Q: The target is a predicted Fe-Mo cluster-binding protein of the NifX family, from Bacillota, possibly just one domain of it.

Target sequence: MKVAIASDGIMVSGHFGFCEGFTMYETENNQIANKSLVANPGHKPGFLPVFLKEQKADVIIAGGMGETAQNLFNEQGIEVVVGAQGLLDDVIKQYMSGALKSTGSVCTEHTHEDHCND

Starting minibinder: SRLRKRIAARRLRYMVREMLEAVKKGEKVDEELVDRFLDLAEDNFGDDPIIKDIAESLKKIIGLYNRGEKRDNAIEFLEETAEYLEEYEKNQ

Backbone model:
Amino acid sequence: MKVAIASDGIMVSGHFGFCEGFTMYETENNQIANKSLVANPGHKPGFLPVFLKEQKADVIIAGGMGETAQNLFNEQGIEVVVGAQGLLDDVIKQYMSGALKSTGSVCTEHTHEDHCND
Amino acid sequence: SRLRKRIAARRLRYMVREMLEAVKKGEKVDEELVDRFLDLAEDNFGDDPIIKDIAESLKKIIGLYNRGEKRDNAIEFLEETAEYLEEYEKNQ
Repeated sequence: MKVAIASDGIMVSGHFGFCEGFTMYETENNQIANKSLVANPGHKPGFLPVFLKEQKADVIIAGGMGETAQNLFNEQGIEVVVGAQGLLDDVIKQYMSGALKSTGSVCTEHTHEDHCND
Repeated sequence: SRLRKRIAARRLRYMVREMLEAVKKGEKVDEELVDRFLDLAEDNFGDDPIIKDIAESLKKIIGLYNRGEKRDNAIEFLEETAEYLEEYEKNQ
């Protein structure tokens, strides 16, 4: 299984489309078999779900992602986990153990909600 | 209709170009212009997942830019969006 985490350095990014890159974890037998960094190719309209499918991602983990983007990933057969925070290596372990829960964060930038930039 | 969507796509593209000009000048993007973009996109493209993704992403990146972040990402996104809308307008 291959898990992509939207990344800024060693931390989960709050903005999946405008992150520095995607850290790719390959997992086998509930262990990390490989870890690599893929640079963000740029946030072209509708492109990132197709790009990550081409990278063979099964899962995308991010701090935030809009509802339409989540649907586009799901249409590519990619599971979405939003609301993740902290160190990449901690987050992947939380995911593999089943401890990581998607918060379902959907930012509407027309509201006065703080933190909609996640 | 196809004519209505072509006219709407052209209007969206001009709004994106206006945002891009503000960003290139180092100026904040008018939030009212962003709101007008989002309204027009919803009114004419509510069934188009790519244009809806554009709208969500635009709101995010302009918010980041207006807070002093991600200027290069904003420029790139606005340029790619204008190009996409131009191709949409041409039916290609």

How does this design sit?

A: Every structure and outcome here is computed, and none has experimental support. The binder uses mainly its third and fourth helices. They cover two target loops, one bearing H15 and F18 and the other H43 to G46, while the third also reaches the target helix carrying T68, A69 and L72.

Q: Binder D53 hydrogen-bonds to the backbone of target G46 and touches L72. Does D53L push predicted affinity up or down?

A: Down, and the change is dropped. The complex cannot be modelled with confidence. Leucine's side chain cannot make that hydrogen bond, which may matter in this setting.

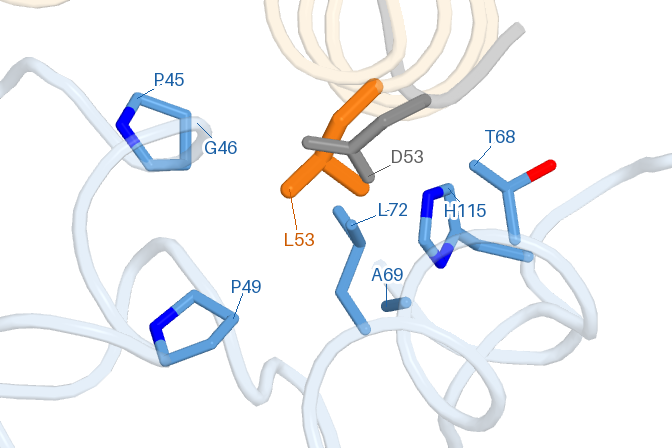
D53L near target G46 and L72, with the old side chain gray, the new one orange and target residues blue. The close-ups each come from a single predicted structure, whose polar contacts are dashed; the text counts only contacts that most of the models share.

Q: Binder K60 lies against target F18. How does K60E rank for predicted binding?

A: Above the start, so it becomes the reference, the best design so far. E60 keeps F18 and adds target H15. An acid may be a better neighbour than lysine for histidine, which can donate a hydrogen bond or carry positive charge.

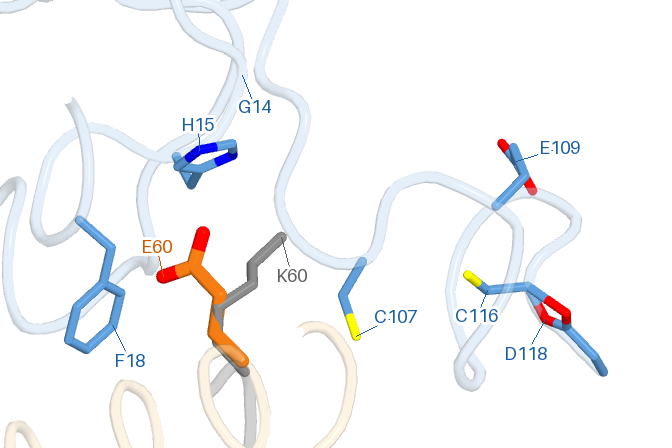
K60E with target H15 and F18.

Q: Binder E56 touches target G66 and T68, hydrogen-bonding to both the side chain and backbone of T68. Does E56D compromise predicted recognition?

A: Yes. D56 only grazes T68. The charge is the same, but aspartate is one carbon shorter and probably cannot reach the bonding partners.

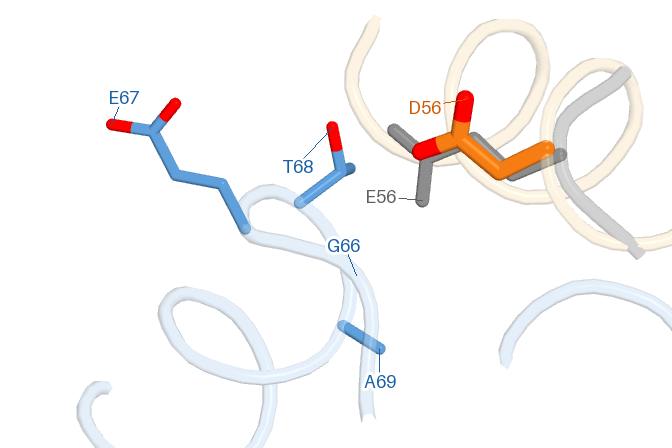
E56D with target G66 to A69.

Q: Would E56W, at that same contact, raise or lower predicted affinity?

A: Lower it. W56 rests against target M65 and G66, but the bonds to T68 disappear, as does the one from binder D53 to target G46. Bulk apparently cannot replace those polar links.

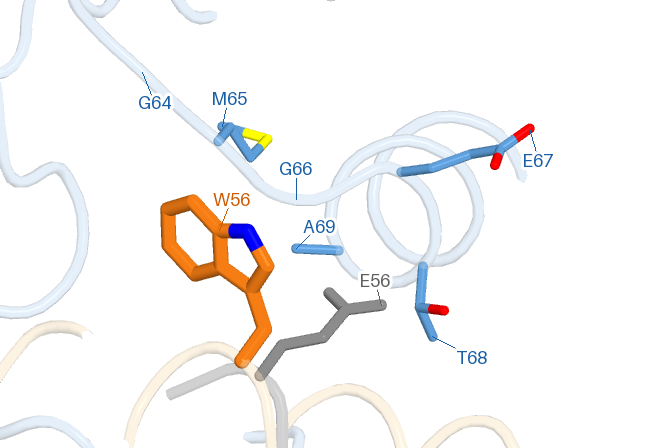
E56W with target M65, G66 and T68.

Q: Back at binder D53, with its contacts to target G46 and L72, where does D53T rank?

A: Below the reference in predicted binding. T53 touches target T68 instead. This small, branched residue seems to offer neither the backbone bond nor the reach to L72.

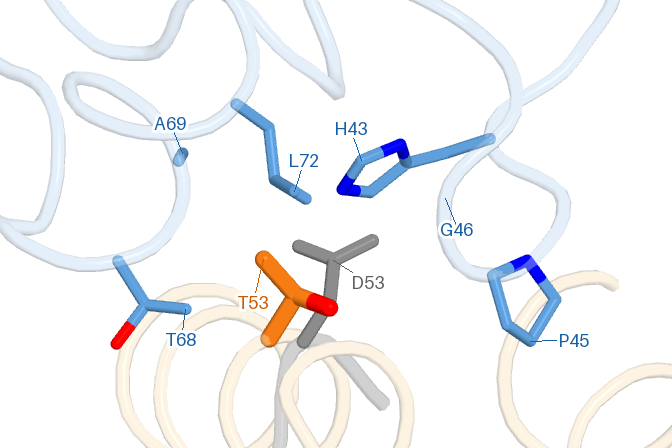
D53T with target G46, T68 and L72.

Q: Binder I61 contacts target F18. Does I61V harm modelled recognition?

A: No, it is about the same, and I61 stays. Valine still meets the ring, so the extra carbon appears dispensable.

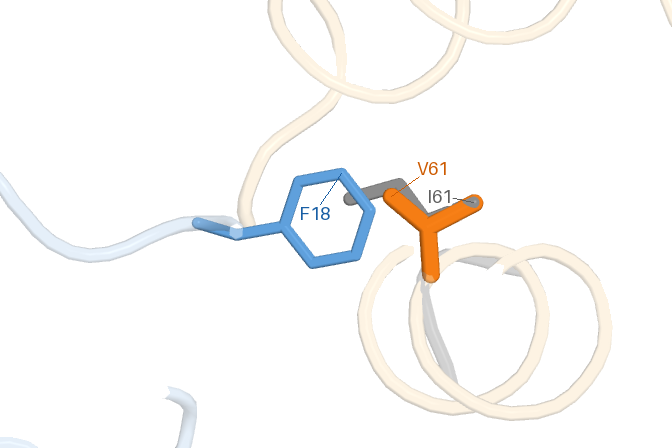
I61V with target F18.

Q: Binder E80 lies alongside target K44. Which way does E80S move predicted affinity?

A: Neither way, it seems, and E80 stays. Serine still touches K44, suggesting that the opposite charges contribute little here.

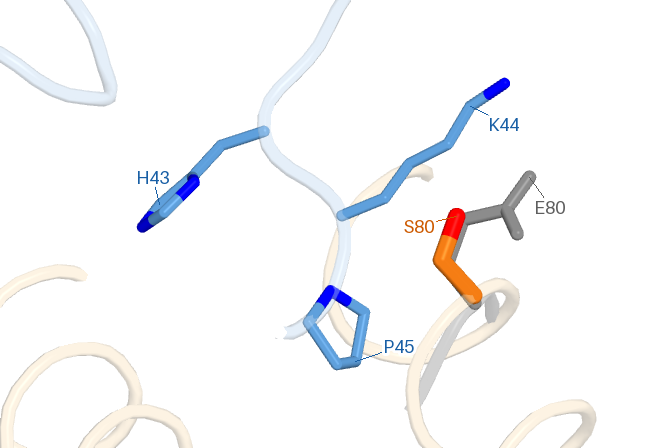
E80S with target H43, K44 and P45.

Q: Binder E76 just brushes target P41 and G42. How does E76V compare in predicted binding?

A: Level with the reference, and it is not kept. V76 meets target P45, G46, T68 and A69, but the binder is placed differently, so these are not simply additions to the existing interface.

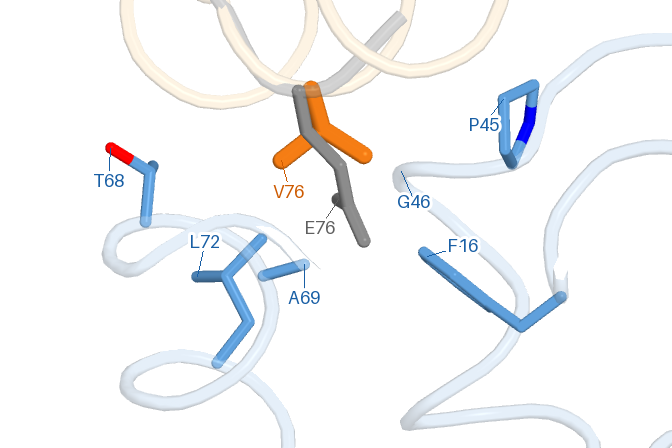
E76V with target P45, G46, T68 and A69, the old binder laid onto the new pose.

Q: Binder D53 still contacts target G46 and L72. With K60E now present, does D53L compromise predicted recognition?

A: No, recognition improves, and K60E+D53L becomes the reference. L53 nestles against target A69 and L72, a natural hydrophobic match. Target H43 loses its hydrogen bond with binder S57, but gains one with N73 and contacts with E76 and E80. The same change ranked lower before, so its value seems to depend on K60E, though the contacts do not show why.

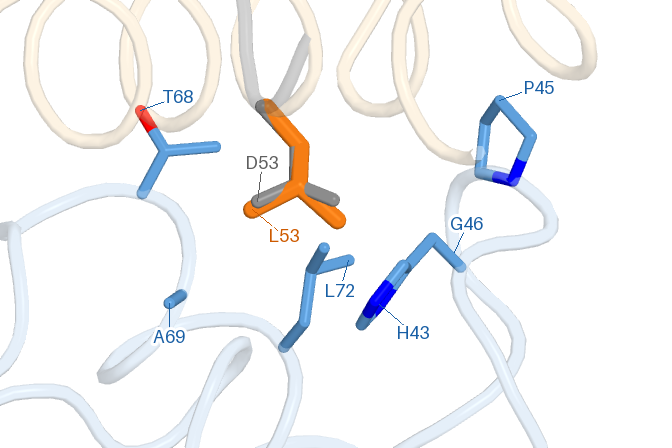
D53L with target H43, A69 and L72.

Q: Binder N73 now hydrogen-bonds to target H43. Does N73L send predicted affinity up or down?

A: Far down. L73 still touches H43, and binder E76 picks up a hydrogen bond to it, but that apparently does not replace the one from the amide.

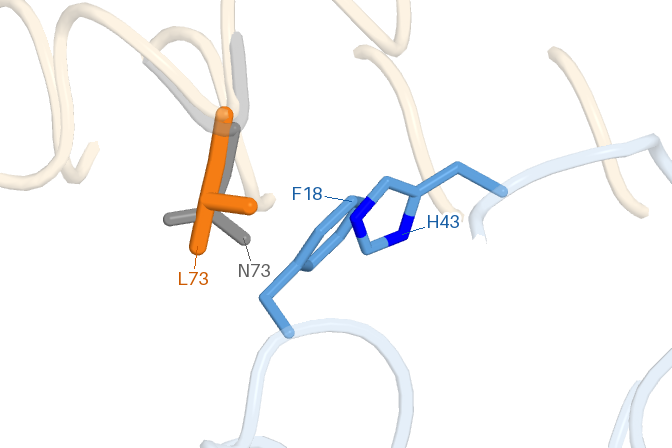
N73L with target F18 and H43.

Q: Binder L64 sits against target H15. How does L64Q rank for predicted binding?

A: Far below the reference, with no reliable placement of the binder. The histidine ring may need a nonpolar surface on this side.

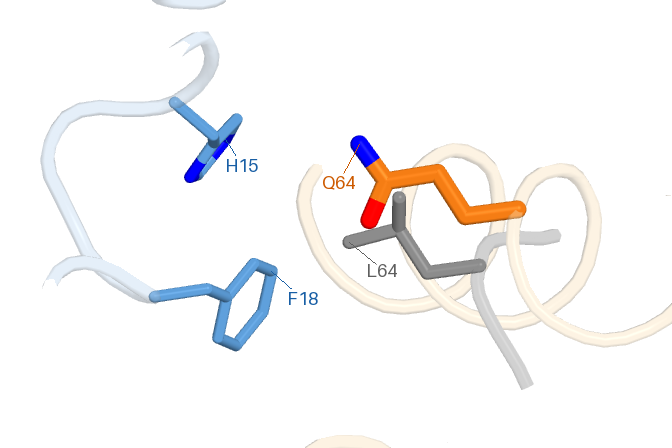
L64Q with target H15 and F18.

Q: Binder E56 now hydrogen-bonds to the backbones of target E67, T68 and A69, and to the T68 side chain. Does E56R impair predicted recognition?

A: Yes, severely, and no trustworthy complex emerges. Those residues begin a helix, where exposed backbone NH groups and the helix dipole generally favor an acid. Arginine brings donors and the opposite charge.

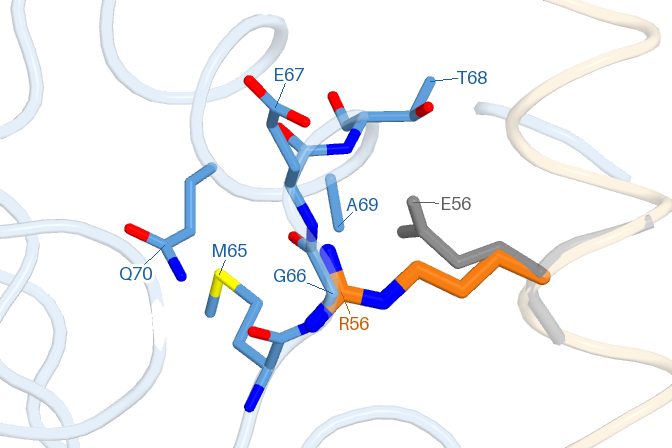
E56R with target G66 to A69, the variant laid onto the earlier design's pose.

Q: Binder I54 touches target P45. What does I54M do to predicted affinity?

A: It lowers it sharply. M54 still touches P45, so the contacts do not explain the drop. Isoleucine's compact, branched shape may matter.

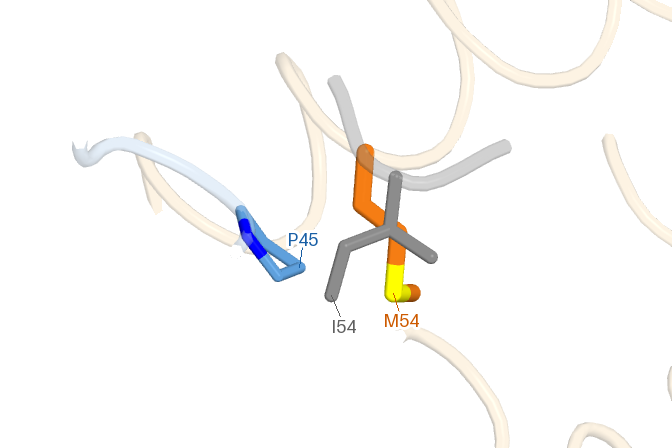
I54M with target P45.

Q: Where does E56T rank, given that glutamate's bonds to target E67, T68 and A69?

A: Far below the reference in predicted binding, with the docking left uncertain. Threonine can hydrogen-bond, but it is uncharged and probably too short.

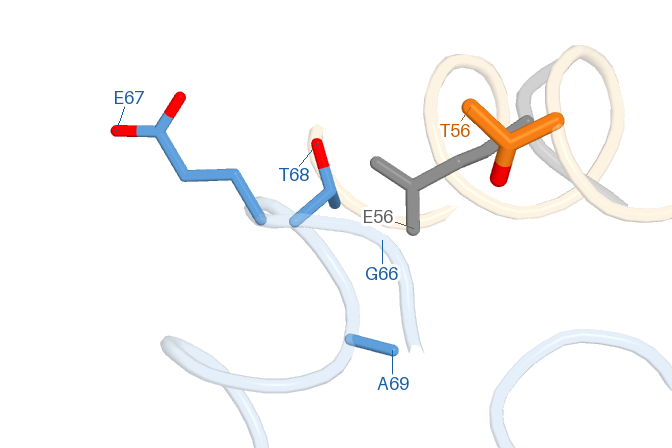
E56T with target G66 to A69.

Q: Binder F77 contacts both target F18 and H43. Does F77K compromise modelled recognition?

A: Yes, greatly, and the binder finds no dependable position. A flexible, charged chain is probably a poor substitute for a ring that spans both loops.

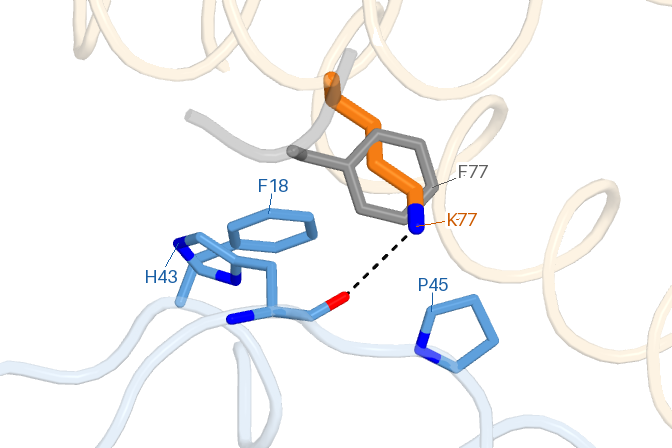
F77K with target F18, H43 and P45.

Q: K70, in a binder loop, hydrogen-bonds to the backbone of target F18. Does K70P shift predicted affinity up or down?

A: Steeply down, with no convincing arrangement of the pair. Proline cannot donate a hydrogen bond and may also distort the loop.

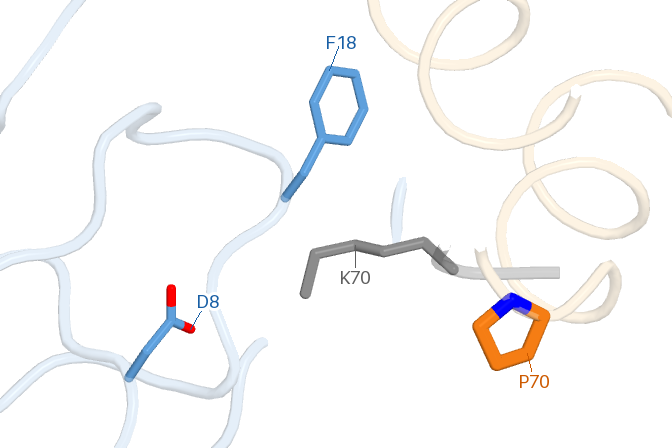
K70P with target D8 and F18.

Q: Binder K52 now only skims target T68. How does K52R rank for predicted binding?

A: Level with the reference, so K52 stays. Arginine keeps the charge and the faint contact, as might be expected at the rim of an interface.

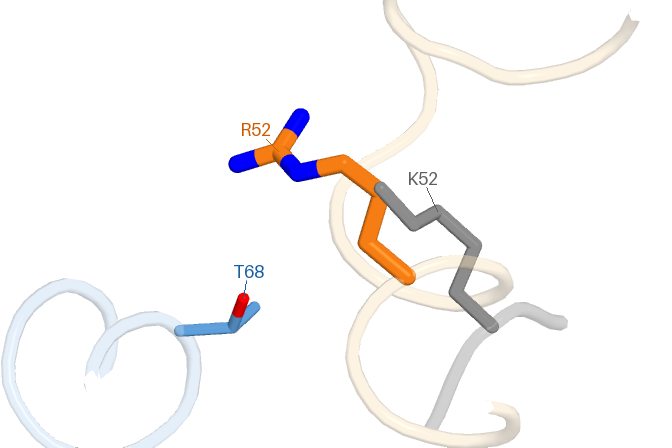
K52R with target T68.

Q: Binder S57 touches target F18. Does S57M weaken predicted recognition?

A: No, it improves, and the change joins the reference. M57 reaches target F16 as well as F18, although binder E60 no longer lies snugly against target H15. A long, pliable, nonpolar chain plausibly fills the space beside the two rings better than serine.

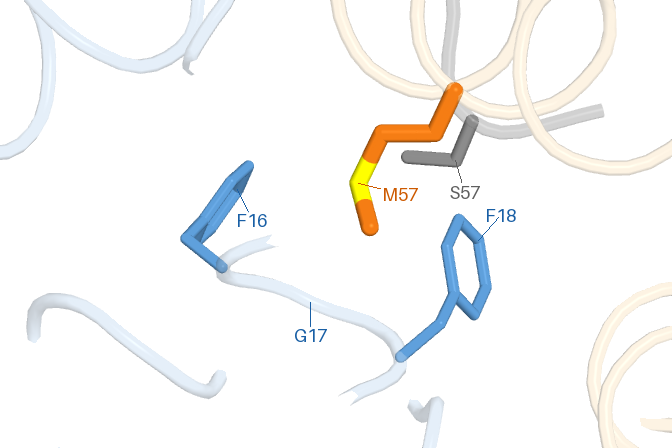
S57M with target F16, G17 and F18.

Q: Binder P49 makes glancing contact with target T68 and L72. Does P49Y move predicted affinity up or down?

A: Far down. Y49 meets L72, binder K70 gains contact with target F18, and E76 bonds to H43. But binder L53 loses L72, M57 loses F16, and N73 loses its bond to H43. The large ring seems to displace more useful contacts.

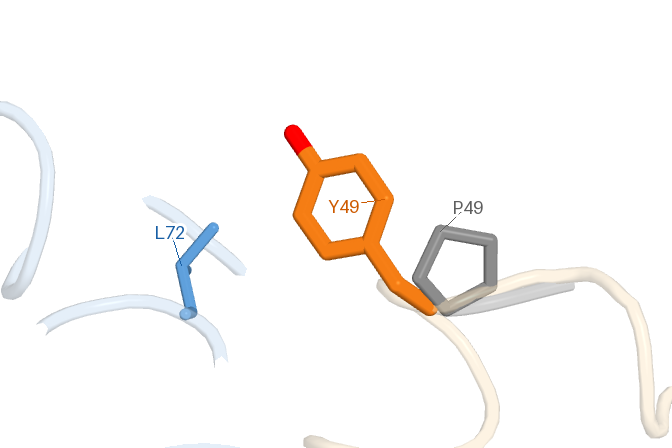
P49Y with target L72.

Q: Which design is best overall?

A: D53L+S57M+K60E. Its predicted binding is far better than the start's, and its interface is modelled with confidence, including a hydrogen bond from binder E60 to target H15.

Final sequence: SRLRKRIAARRLRYMVREMLEAVKKGEKVDEELVDRFLDLAEDNFGDDPIIKLIAEMLKEIIGLYNRGEKRDNAIEFLEETAEYLEEYEKNQ

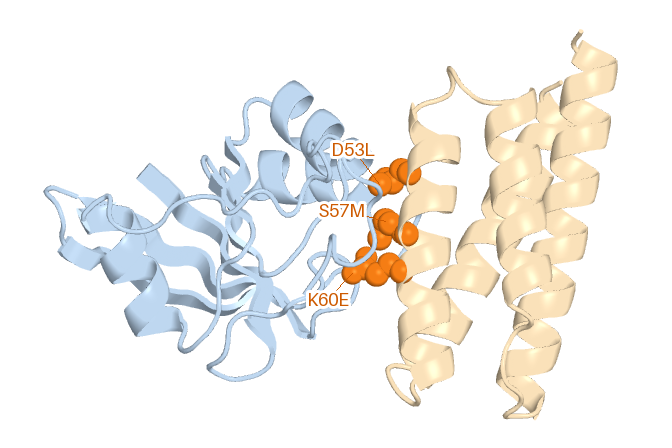
The final complex, with the target pale blue, the binder pale orange and side chains that differ from the start as orange spheres.

Q: What does this target want from a binder?

A: The predictions favor nonpolar cover over its loops, held by a few well-placed polar groups. On the binder, that means M57 against target F16 and F18, F77 across F18 and H43, L64 against H15, and I54 against P45. Leucine at 53 suits target A69 and L72, but was favored only with E60 present.

Among the polar residues, they favor E56 at the start of the target helix, where the shorter, aromatic and basic replacements all fare worse. They also favor E60 beside target H15, N73 bonded to H43, and K70 bonded to the F18 backbone. Binder positions 52, 61 and 80 tolerate the changes tried.

They argue against glutamine at 64, lysine at 77, proline at 70, leucine at 73, methionine at 54 and tyrosine at 49. A new contact can cost more than it brings when it disturbs the existing ones.